The target is the DUF2577 domain-containing protein from Chengkuizengella marina, and the binder is an antibody Fv, a heavy-chain and a light-chain variable domain. Every structure and every verdict on binding below is computed from predicted complexes; nothing here has been measured.

Target sequence: MKNIDKLAQMFKERENQDYIGVTIGNVISTSPLRISYGQSVILESRHLVISKTFFNSHAEKGDKVMMMPDNKLKKWYVIDTVVSM

Starting design: VH: EVQLQQSGAELVKPGASVKLSCTASGFTLRDYHMHWVKQRPEQGLEWIGRILAEFDVRKYDPKFQGKATITADTSSNAAYLQLSSLTSEDTAVYFCARLGDGLDYWGQGTLVTVSS VL: DIVLTQSPASLAVSLGQRATISCRASESDDYKSASLFHWYQQKPGQPPKLLIYRASNLASGIPTRFSGSGSRTDFTLTINPVEADDVATYYCQQLGKKSDAFGGGTKLEIK

This is the structural model for those sequences.
């Protein structure tokens, strides 16, 4: 009973946090590198960490990328271009 | 205004090394892919490699692996091409160029002459 | 390893006529191959100048008599009508997985 209540409270605290896991960004410029997240966030090269696969892919405006932020939303890790639909 | 200013002509001996510079104005170089291109006298364009300075990543044409080293200094807003173990085949004009929509801005080129 | 073959190596065209320059890649290596092709003009003693980016888009300040087309492995630069100022060497480029290679060039002359 007490342990179940403690566990429920922990889940409630995590529900109040936005977890941005793996998400999709949109390439809006390749050079200079700019990637949008959602409608209003523009990530510039200083906000990014890119994989070698992404660097070699010659991503273009309009491509989608798989990415994830760190816990403080200061760096976004770009994994690769993707095809969605 | 976007400009790429390259260092002056070089006259060097076989076996030496040379380091060429390309200084950007009108844009922040670290955010752009910067390319290097070789052109021997009366010959076509040969791609050497590119760098993305913000991430310190670079890629070379296989022919230039071990010959060319591309670096950048973001505080100087400049990119560099170092050529090692020079031979007469390295006598050429070397261009730097910025990738935007295609290679939209080019430096004026630097002539390297390798002579004994 | 992608090899770009330009043809012809040289071309003589009368003023006011059409010039057509071809660029063929030895292989198609992804779903966006047309988007990775660019065309450049180079006059003697000058650096190259961007004409066409991503196969068909006209670069800033380039006259509309220049156009590009193609897909997959076959790309074309068209100059129509040819003017005296168009005497130059033309290069295609593909941004590829191993190299961002250039074609061998096509020299355009006026007959």
């Amino acid at each position: 009973m007490k342990n179940i209540d403690k566990l429920a409270q922990m889940f409630k605290e995590r529900e109040n946090q936005d977890y941005i896991g793996v998400t999709i960004g949109n390439v809006i410029s390749t050079s200079p590198l700019r990637i949008s997240y959602g409608q209003s966030v523009i990530l510039e090269s200083r906000h990014l960490v890119i994989s070698k696969t992404f660097f070699n892919s010659h991503a273009e405006k309009g491509d989608k990328v798989m990415m994830m932020p760190d816990n403080k939303l200061k760096k976004w890790y770009v994994i690769d271009t993707v095809v969605s639909m | 205004e976007v400009q790429l200013q390259q260092s002056g002509a070089e006259l060097v001996k076989p076996g030496a090394s040379v380091k060429l510079s390309c200084t950007a104005s009108g844009f922040t170089l670290r955010d752009y892919h910067m390319h290097w291109v070789k052109q021997r006298p009366e010959q076509g364009l040969e791609w050497i490699g590119r760098i993305l300075a913000e991430f310190d990543v670079r890629k070379y044409d296989p022919k230039f692996q071990g010959k060319a080293t591309i670096t950048a200094d973001t505080s100087s807003n400049a990119a560099y091409l170092q050529l090692s173990s020079l031979t007469s085949e390295d006598t050429a004009v070397y261009f730097c160029a910025r990738l935007g929509d295609g290679l939209d801005y080019w430096g004026q080129g630097t002539l390297v002459t390798v002579s004994s | 390893d992608i090899v770009l073959t330009q043809s012809p190596a040289s071309l003589a065209v009368s003023l006011g006529q059409r010039a057509t320059i071809s660029c063929r890649a030895s292989e198609s290596d992804d779903y966006k191959s047309a988007s990775l092709f660019h065309w450049y003009q180079q006059k003697p003693g000058q650096p190259p100048k961007l004409l066409i980016y991503r196969a068909s888009n006209l670069a800033s300040g380039i006259p509309t008599r220049f156009s590009g087309s193609g897909s997959r492995t076959d790309f074309t630069l068209t100059i129509n009508p040819v003017e005296a100022d168009d005497v130059a060497t033309y290069y295609c480029q593909q941004l590829g997985k191993k190299s961002d290679a250039f074609g061998g060039g096509t020299k355009l002359e006026i007959k």

Residues are numbered sequentially along each chain. The starting design is modelled across target residues 30–33, 45–63 and V83. The heavy chain covers the hydrophobic part: its F55 sits among target L33, S45, L48, V49 and I50, while its R50, L52, V57 and K59 surround target F55. Heavy-chain D31 hydrogen-bonds to target S45, and the backbones of heavy-chain H33 and L99 hydrogen-bond to target S31. The light chain covers the polar part. Its K32 forms a salt bridge with target D63, its S35 hydrogen-bonds to target E60, and its L95, G96 and D100 gather around target H58.

Each variant below is built on the parent, meaning the best design so far.

**Variant 1: light-chain Y31E/S99P**

Light-chain Y31, in CDR-L1, rests against target V83. Light-chain S99, in CDR-L3, has no lasting contact with the target. The affinity class predicted for Y31E/S99P is improved, and both mutations enter the parent. Neither new residue holds a steady contact. Light-chain K97 now lies against target S57, while hydrogen bonds from heavy-chain R50 and light-chain D100 to target H58 disappear. These contacts do not explain the gain, nor show which mutation matters.

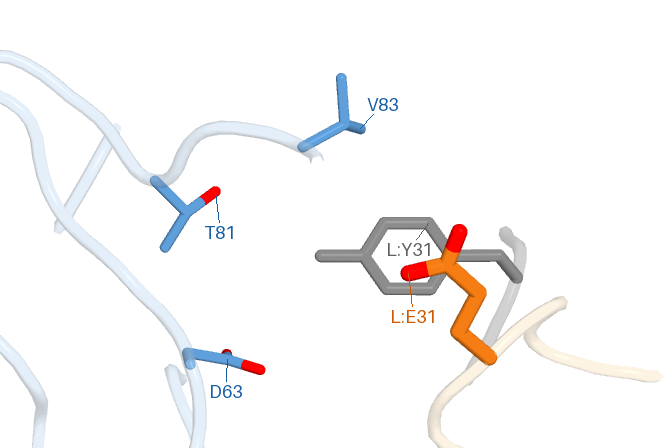
Close-up of light-chain Y31E near target D63, T81 and V83, with the old side chain in gray, the new one in orange and the target's residues in blue. Dashes in these pictures mark polar contacts in a single prediction; the text goes by what most predictions agree on, which may be fewer bonds.

**Variant 2: heavy-chain H33N**

Heavy-chain H33, in CDR-H1, lies against target S31 and F55, and its backbone hydrogen-bonds to S31. For the H33N variant, predicted affinity relative to the parent falls, so histidine stays. Asparagine only grazes the same two residues, and the backbone bond is lost. Heavy-chain D31 also loses its hydrogen bond to target S45. A likely reason is that asparagine, smaller and not aromatic, covers target F55 less well.

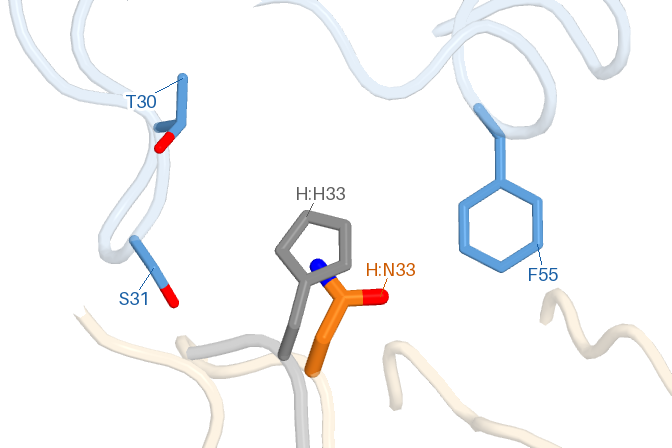
Close-up of heavy-chain H33N near target T30, S31 and F55.

**Variant 3: heavy-chain G100D**

Heavy-chain G100, in CDR-H3, makes only slight contact with target S31. Our model suggests that G100D enhances recognition of the target, and the aspartate is carried forward. It has no steady contact of its own. The change appears next door: heavy-chain D31 gives up its bond to target S45, settles against target S31 and P32, and forms a backbone hydrogen bond to S31. The gain may therefore be indirect, through a shift in the neighboring loop.

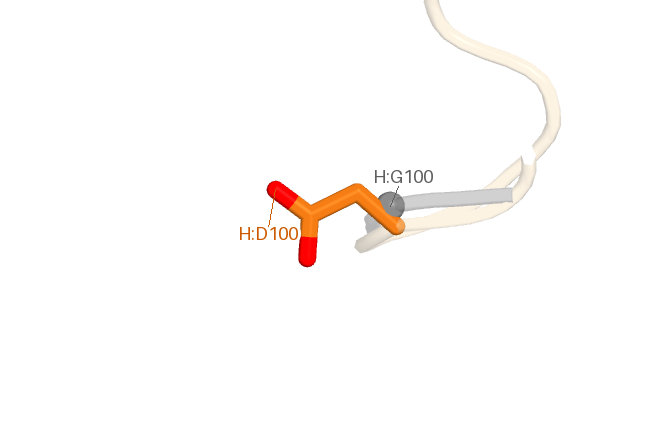
Close-up of heavy-chain G100D, with the parent binder laid onto the variant's pose and no target residue close enough to be drawn.

**Variant 4: heavy-chain F55M with light-chain L95Y**

Heavy-chain F55, in CDR-H2, fills a largely hydrophobic site formed by target L33, S45, L48 and I50. Light-chain L95, in CDR-L3, lies against target H58. Modeling suggests that, upon F55M/L95Y, the binder loses much of its affinity for the target, and the parent is kept. The variant's pose is too uncertain for its contacts to be read. Methionine is hydrophobic but lacks phenylalanine's aromatic ring, which may matter here; the pair does not reveal which mutation does the harm.

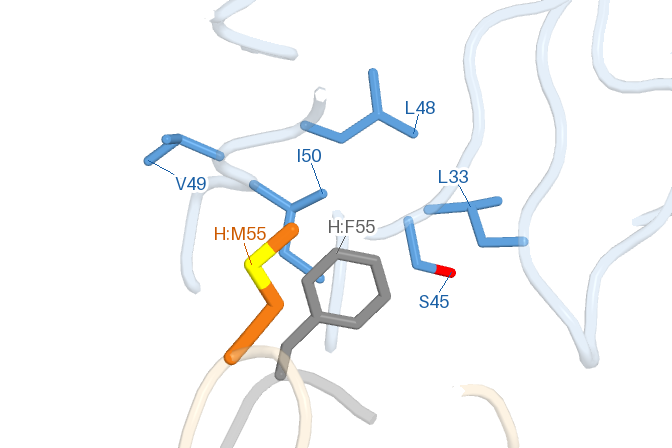
Close-up of heavy-chain F55M near target L33, S45, L48, V49 and I50.

**Variant 5: light-chain G96N**

Light-chain G96, in CDR-L3, has only light contact with target N56 and H58. The G96N variant is predicted to bind at parity with the parent, and glycine stays. The backbone of N96 now hydrogen-bonds to target H58, light-chain D100 hydrogen-bonds to the same histidine, and heavy-chain R50 bonds to the backbone of target F55. These added bonds bring no predicted advantage, a reminder that counting contacts is not enough.

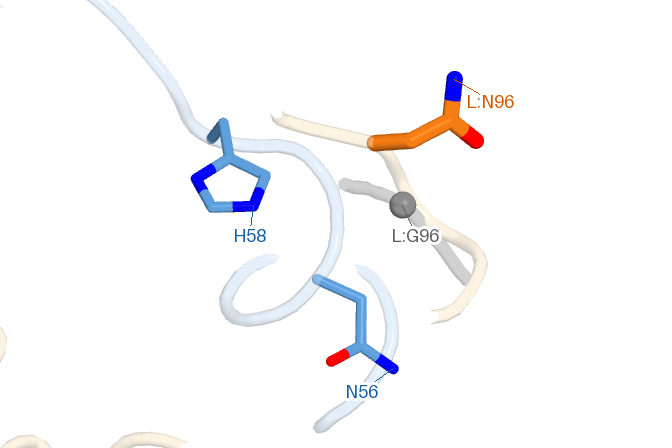
Close-up of light-chain G96N near target N56 and H58.

**Variant 6: light-chain G96S**

The same glycine, with the same slight contact to target N56 and H58, is replaced by serine. The affinity class predicted for G96S is improved, and S96 joins the parent. Its backbone hydrogen-bonds to target H58, as asparagine's does, so that bond alone cannot account for the gain. Light-chain K32 and K97 also come to rest against target E60 and S57, respectively. Serine's smaller size may suit this spot better than asparagine's.

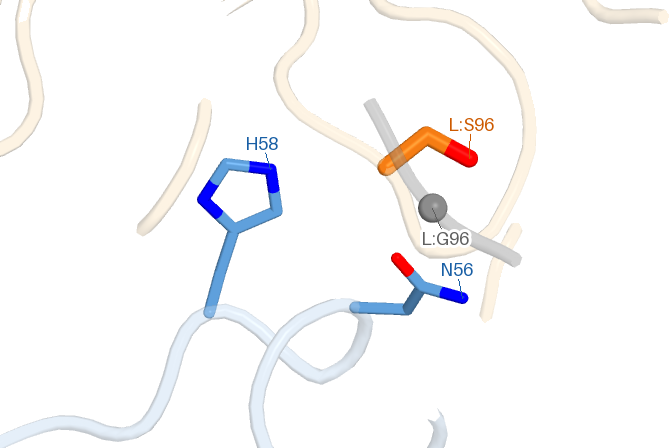
Close-up of light-chain G96S near target N56 and H58.

**Variant 7: heavy-chain R30N**

Heavy-chain R30, in CDR-H1, sits at the margin and only skims target S45. For the R30N variant, predicted affinity relative to the parent stays level, and arginine is retained. Asparagine makes no steady contact. Nearby, heavy-chain E54 gains a hydrogen bond to target S45 but loses its bond to the backbone of target L33 and its contact with P32. The old side chain probably contributes little at this edge.

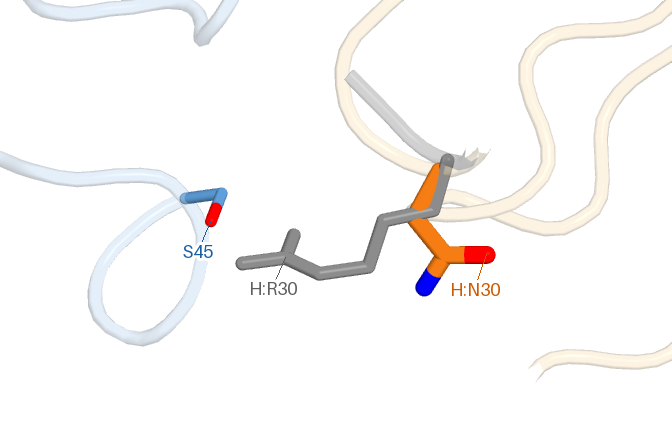
Close-up of heavy-chain R30N near target S45.

**Variant 8: heavy-chain H33N with light-chain N57T**

Heavy-chain H33 still lies against target F55, but in this parent it no longer has the backbone bond to target S31. Light-chain N57, in CDR-L2, makes no lasting contact. Our model suggests that H33N/N57T enhances recognition of the target, and both mutations are carried forward. N33 only brushes target F55, T57 touches nothing steadily, and heavy-chain R50 loses a hydrogen bond to target H58. The contacts do not explain the gain. H33N alone was predicted to be harmful in an earlier parent, so either the background or N57T may make the difference.

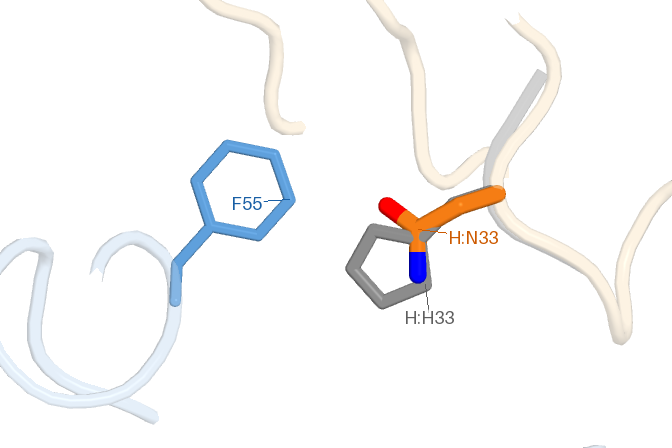
Close-up of heavy-chain H33N near target F55.

**Variant 9: light-chain K97S**

Light-chain K97, in CDR-L3, lies against target S57. Modeling suggests that, upon K97S, the binder retains its affinity for the target, and lysine stays in the parent. Serine only grazes target N56. The shorter side chain gives up the contact with S57 without a predicted penalty, so that contact is probably not essential.

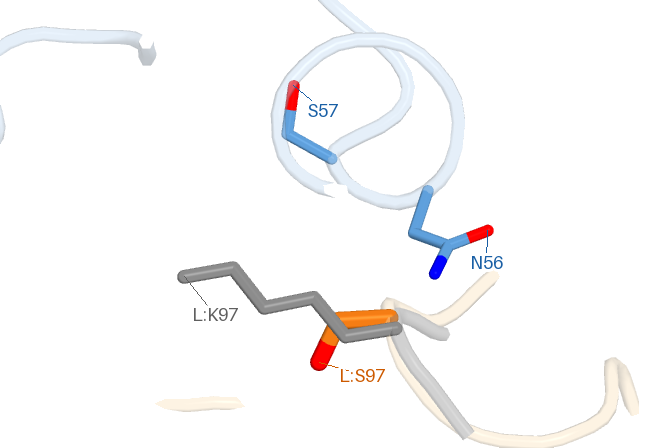
Close-up of light-chain K97S near target N56 and S57.

**Variant 10: light-chain S96L/D100Y**

Light-chain S96 lightly touches target N56 and H58, while light-chain D100 hydrogen-bonds to H58. The S96L/D100Y variant is predicted to suffer a large loss of affinity, and the parent is unchanged. No dependable pose emerges, so the new contacts cannot be described. Two bulkier, uncharged side chains may fit poorly beside target H58, but their separate effects remain unknown.

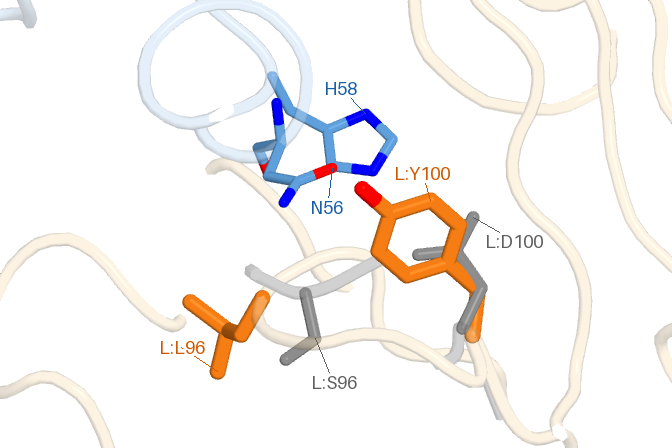
Close-up of light-chain S96L/D100Y near target N56 and H58, with the variant laid onto the parent's pose.

**Variant 11: light-chain S35Y**

Light-chain S35, in CDR-L1, hydrogen-bonds to target E60. The affinity class predicted for S35Y is compromised, and serine is kept. Tyrosine lies against E60 but does not keep the hydrogen bond, and light-chain K32 loses its salt bridge with the same glutamate. The bulky ring probably disturbs a polar arrangement that a small side chain allows.

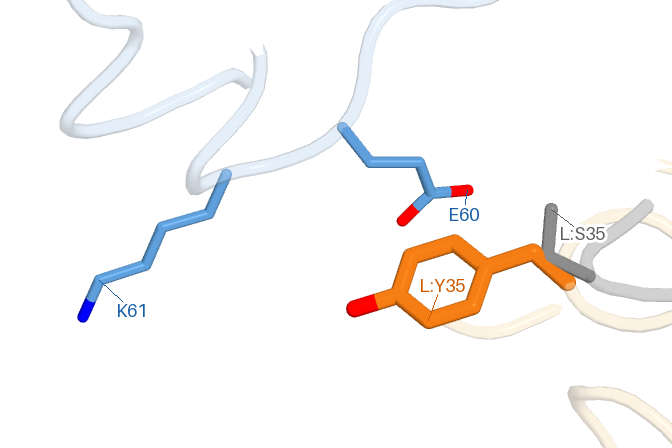
Close-up of light-chain S35Y near target E60 and K61.

**Variant 12: light-chain L36R**

Light-chain L36, in CDR-L1, rests against target H58 and E60. For the L36R variant, predicted affinity relative to the parent stays level, and leucine remains. Arginine keeps the contact with H58 but not the one with E60, and light-chain K32 loses its hydrogen bond to the backbone of H58. Despite its positive charge, arginine shows no salt bridge to E60, which may be why it brings no advantage.

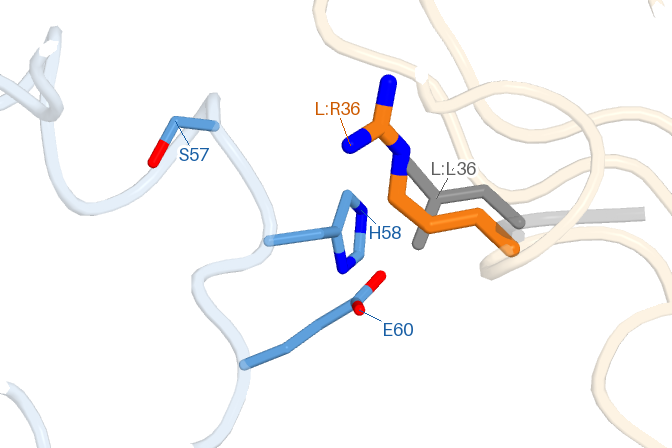
Close-up of light-chain L36R near target S57, H58 and E60.

**Variant 13: light-chain L95P/S96A**

Light-chain L95 lies against target H58, and light-chain S96 makes slight contact with N56 and H58. Our model suggests that L95P/S96A strongly hinders recognition of the target, so neither mutation is kept. Proline still touches H58, and the backbone of A96 hydrogen-bonds to it. The losses lie in CDR-L1: K32 and S35 both release target E60, and L36 leaves H58. Proline's rigidity may disturb the loop, though the pair cannot separate its effect from alanine's.

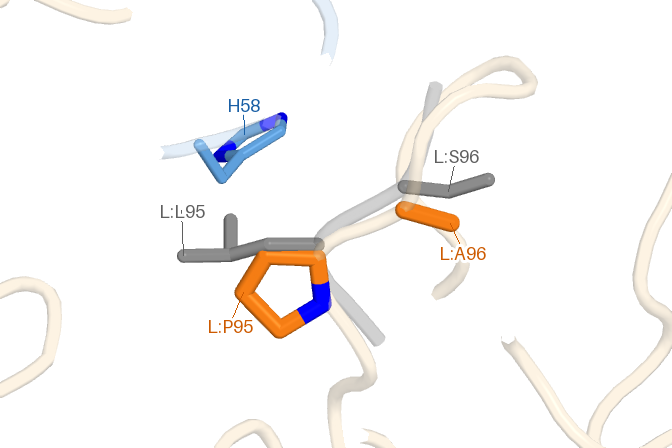
Close-up of light-chain L95P/S96A near target H58.

**Variant 14: heavy-chain V57I**

Heavy-chain V57, in CDR-H2, lies against target F55. Modeling suggests that, upon V57I, the binder retains its affinity for the target, and valine stays. Isoleucine keeps the contact with F55 and adds one with target K52, while light-chain K32 loses its salt bridge with E60. The slightly larger hydrophobic side chain seems to be tolerated rather than rewarded.

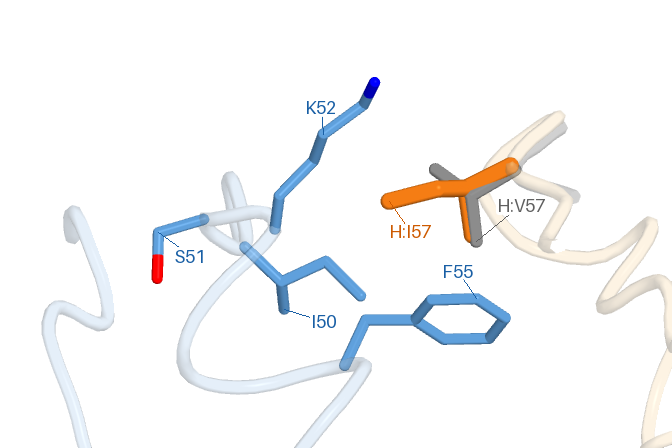
Close-up of heavy-chain V57I near target I50, S51, K52 and F55.

**Variant 15: heavy-chain T28I with light-chain D30S**

Heavy-chain T28, in CDR-H1, and light-chain D30, in CDR-L1, both lack a steady contact with the target. The T28I/D30S variant is predicted to bind at parity with the parent, which stands. The new residues make no lasting contact either, although light-chain K32 loses its hydrogen bond to the backbone of target H58. Both positions probably lie too far out to matter much.

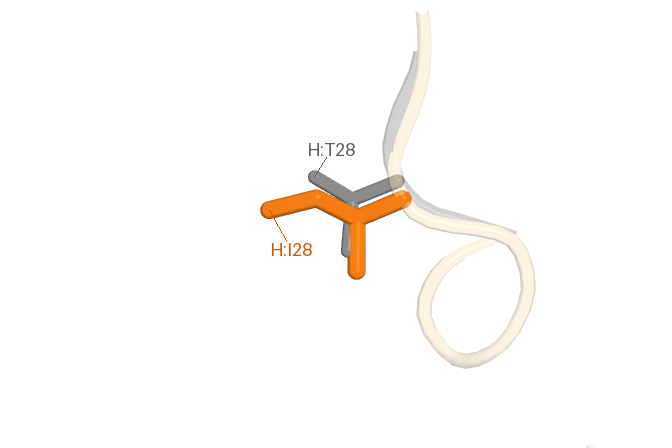
Close-up of heavy-chain T28I, with no target residue close enough to be drawn.

**Variant 16: heavy-chain T28I**

Here the heavy-chain mutation stands alone, again replacing a threonine without a steady target contact. The affinity class predicted for T28I is unaltered, and threonine is retained. Isoleucine also reaches nothing lasting, so its added hydrophobic bulk has no evident partner on the target.

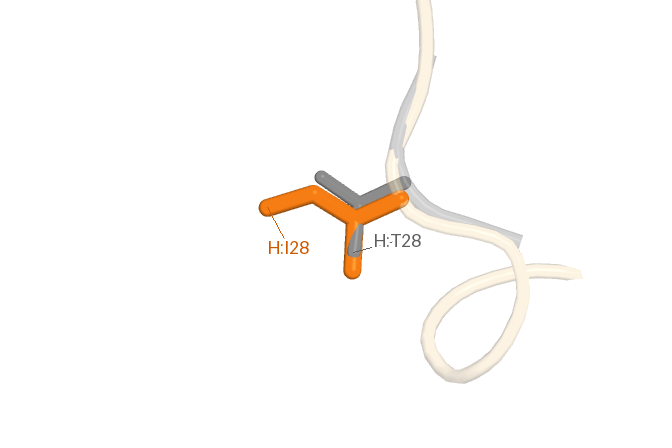
Close-up of heavy-chain T28I alone, with no target residue close enough to be drawn.

**Variant 17: heavy-chain R30S**

Heavy-chain R30 again has only its faint contact with target S45. For the R30S variant, predicted affinity relative to the parent stays level, and arginine remains. Serine makes no steady contact. Like asparagine before it, it suggests that neither arginine's length nor its charge is needed here.

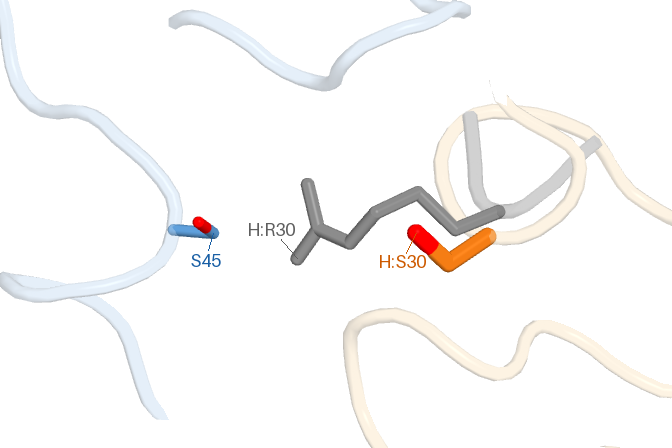
Close-up of heavy-chain R30S near target S45.

**The best design**

The best design is the parent left by variant 8. It carries heavy-chain H33N/G100D and light-chain Y31E/N57T/G96S/S99P, and its predicted affinity is far better than that of the starting design.

Final design: VH: EVQLQQSGAELVKPGASVKLSCTASGFTLRDYNMHWVKQRPEQGLEWIGRILAEFDVRKYDPKFQGKATITADTSSNAAYLQLSSLTSEDTAVYFCARLDDGLDYWGQGTLVTVSS VL: DIVLTQSPASLAVSLGQRATISCRASESDDEKSASLFHWYQQKPGQPPKLLIYRASTLASGIPTRFSGSGSRTDFTLTINPVEADDVATYYCQQLSKKPDAFGGGTKLEIK

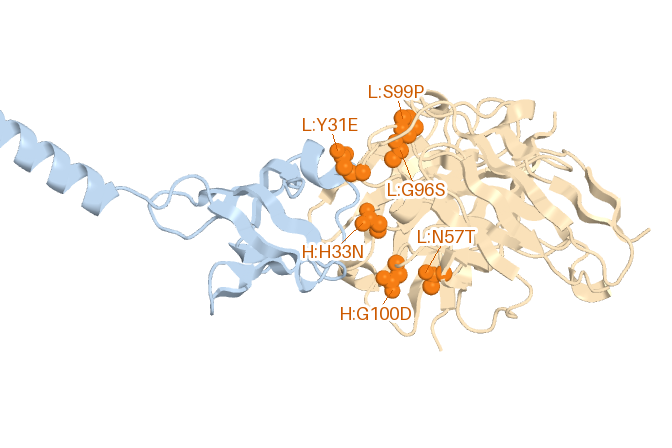
The whole final complex, with the target in pale blue, the binder in pale orange and the side chains that differ from the starting design as orange spheres.

**What this target wants from a binder**

The predictions favor a hydrophobic heavy-chain center. Heavy-chain F55 fills the site around target L33, S45, L48 and I50, and a large aromatic residue looks the safest choice, although its one replacement was tested alongside another mutation. Around target F55, heavy-chain R50, L52 and V57 provide the contacts, and position 57 accepts valine or isoleucine.

The light chain needs polarity and compactness. Its K32 pairs with target E60 and D63, and its R54 also pairs with E60, so basic residues suit this acidic patch. A small hydroxyl side chain is favored at position 35, where tyrosine is predicted to hurt. Near target H58, the predictions favor leucine at 95, serine at 96 and aspartate at 100. Serine's advantage over glycine is isolated; the cases for L95 and D100 rest on paired mutations.

Heavy-chain position 33 depends on context, so asparagine there should be judged together with its background. Heavy-chain 28 and 30 and light-chain 36 and 97 tolerate the changes tried and offer little leverage. What the predictions most advise against is bulk at light-chain 35 and, more tentatively, disruption of light-chain 95–100 or loss of the aromatic ring at heavy-chain 55.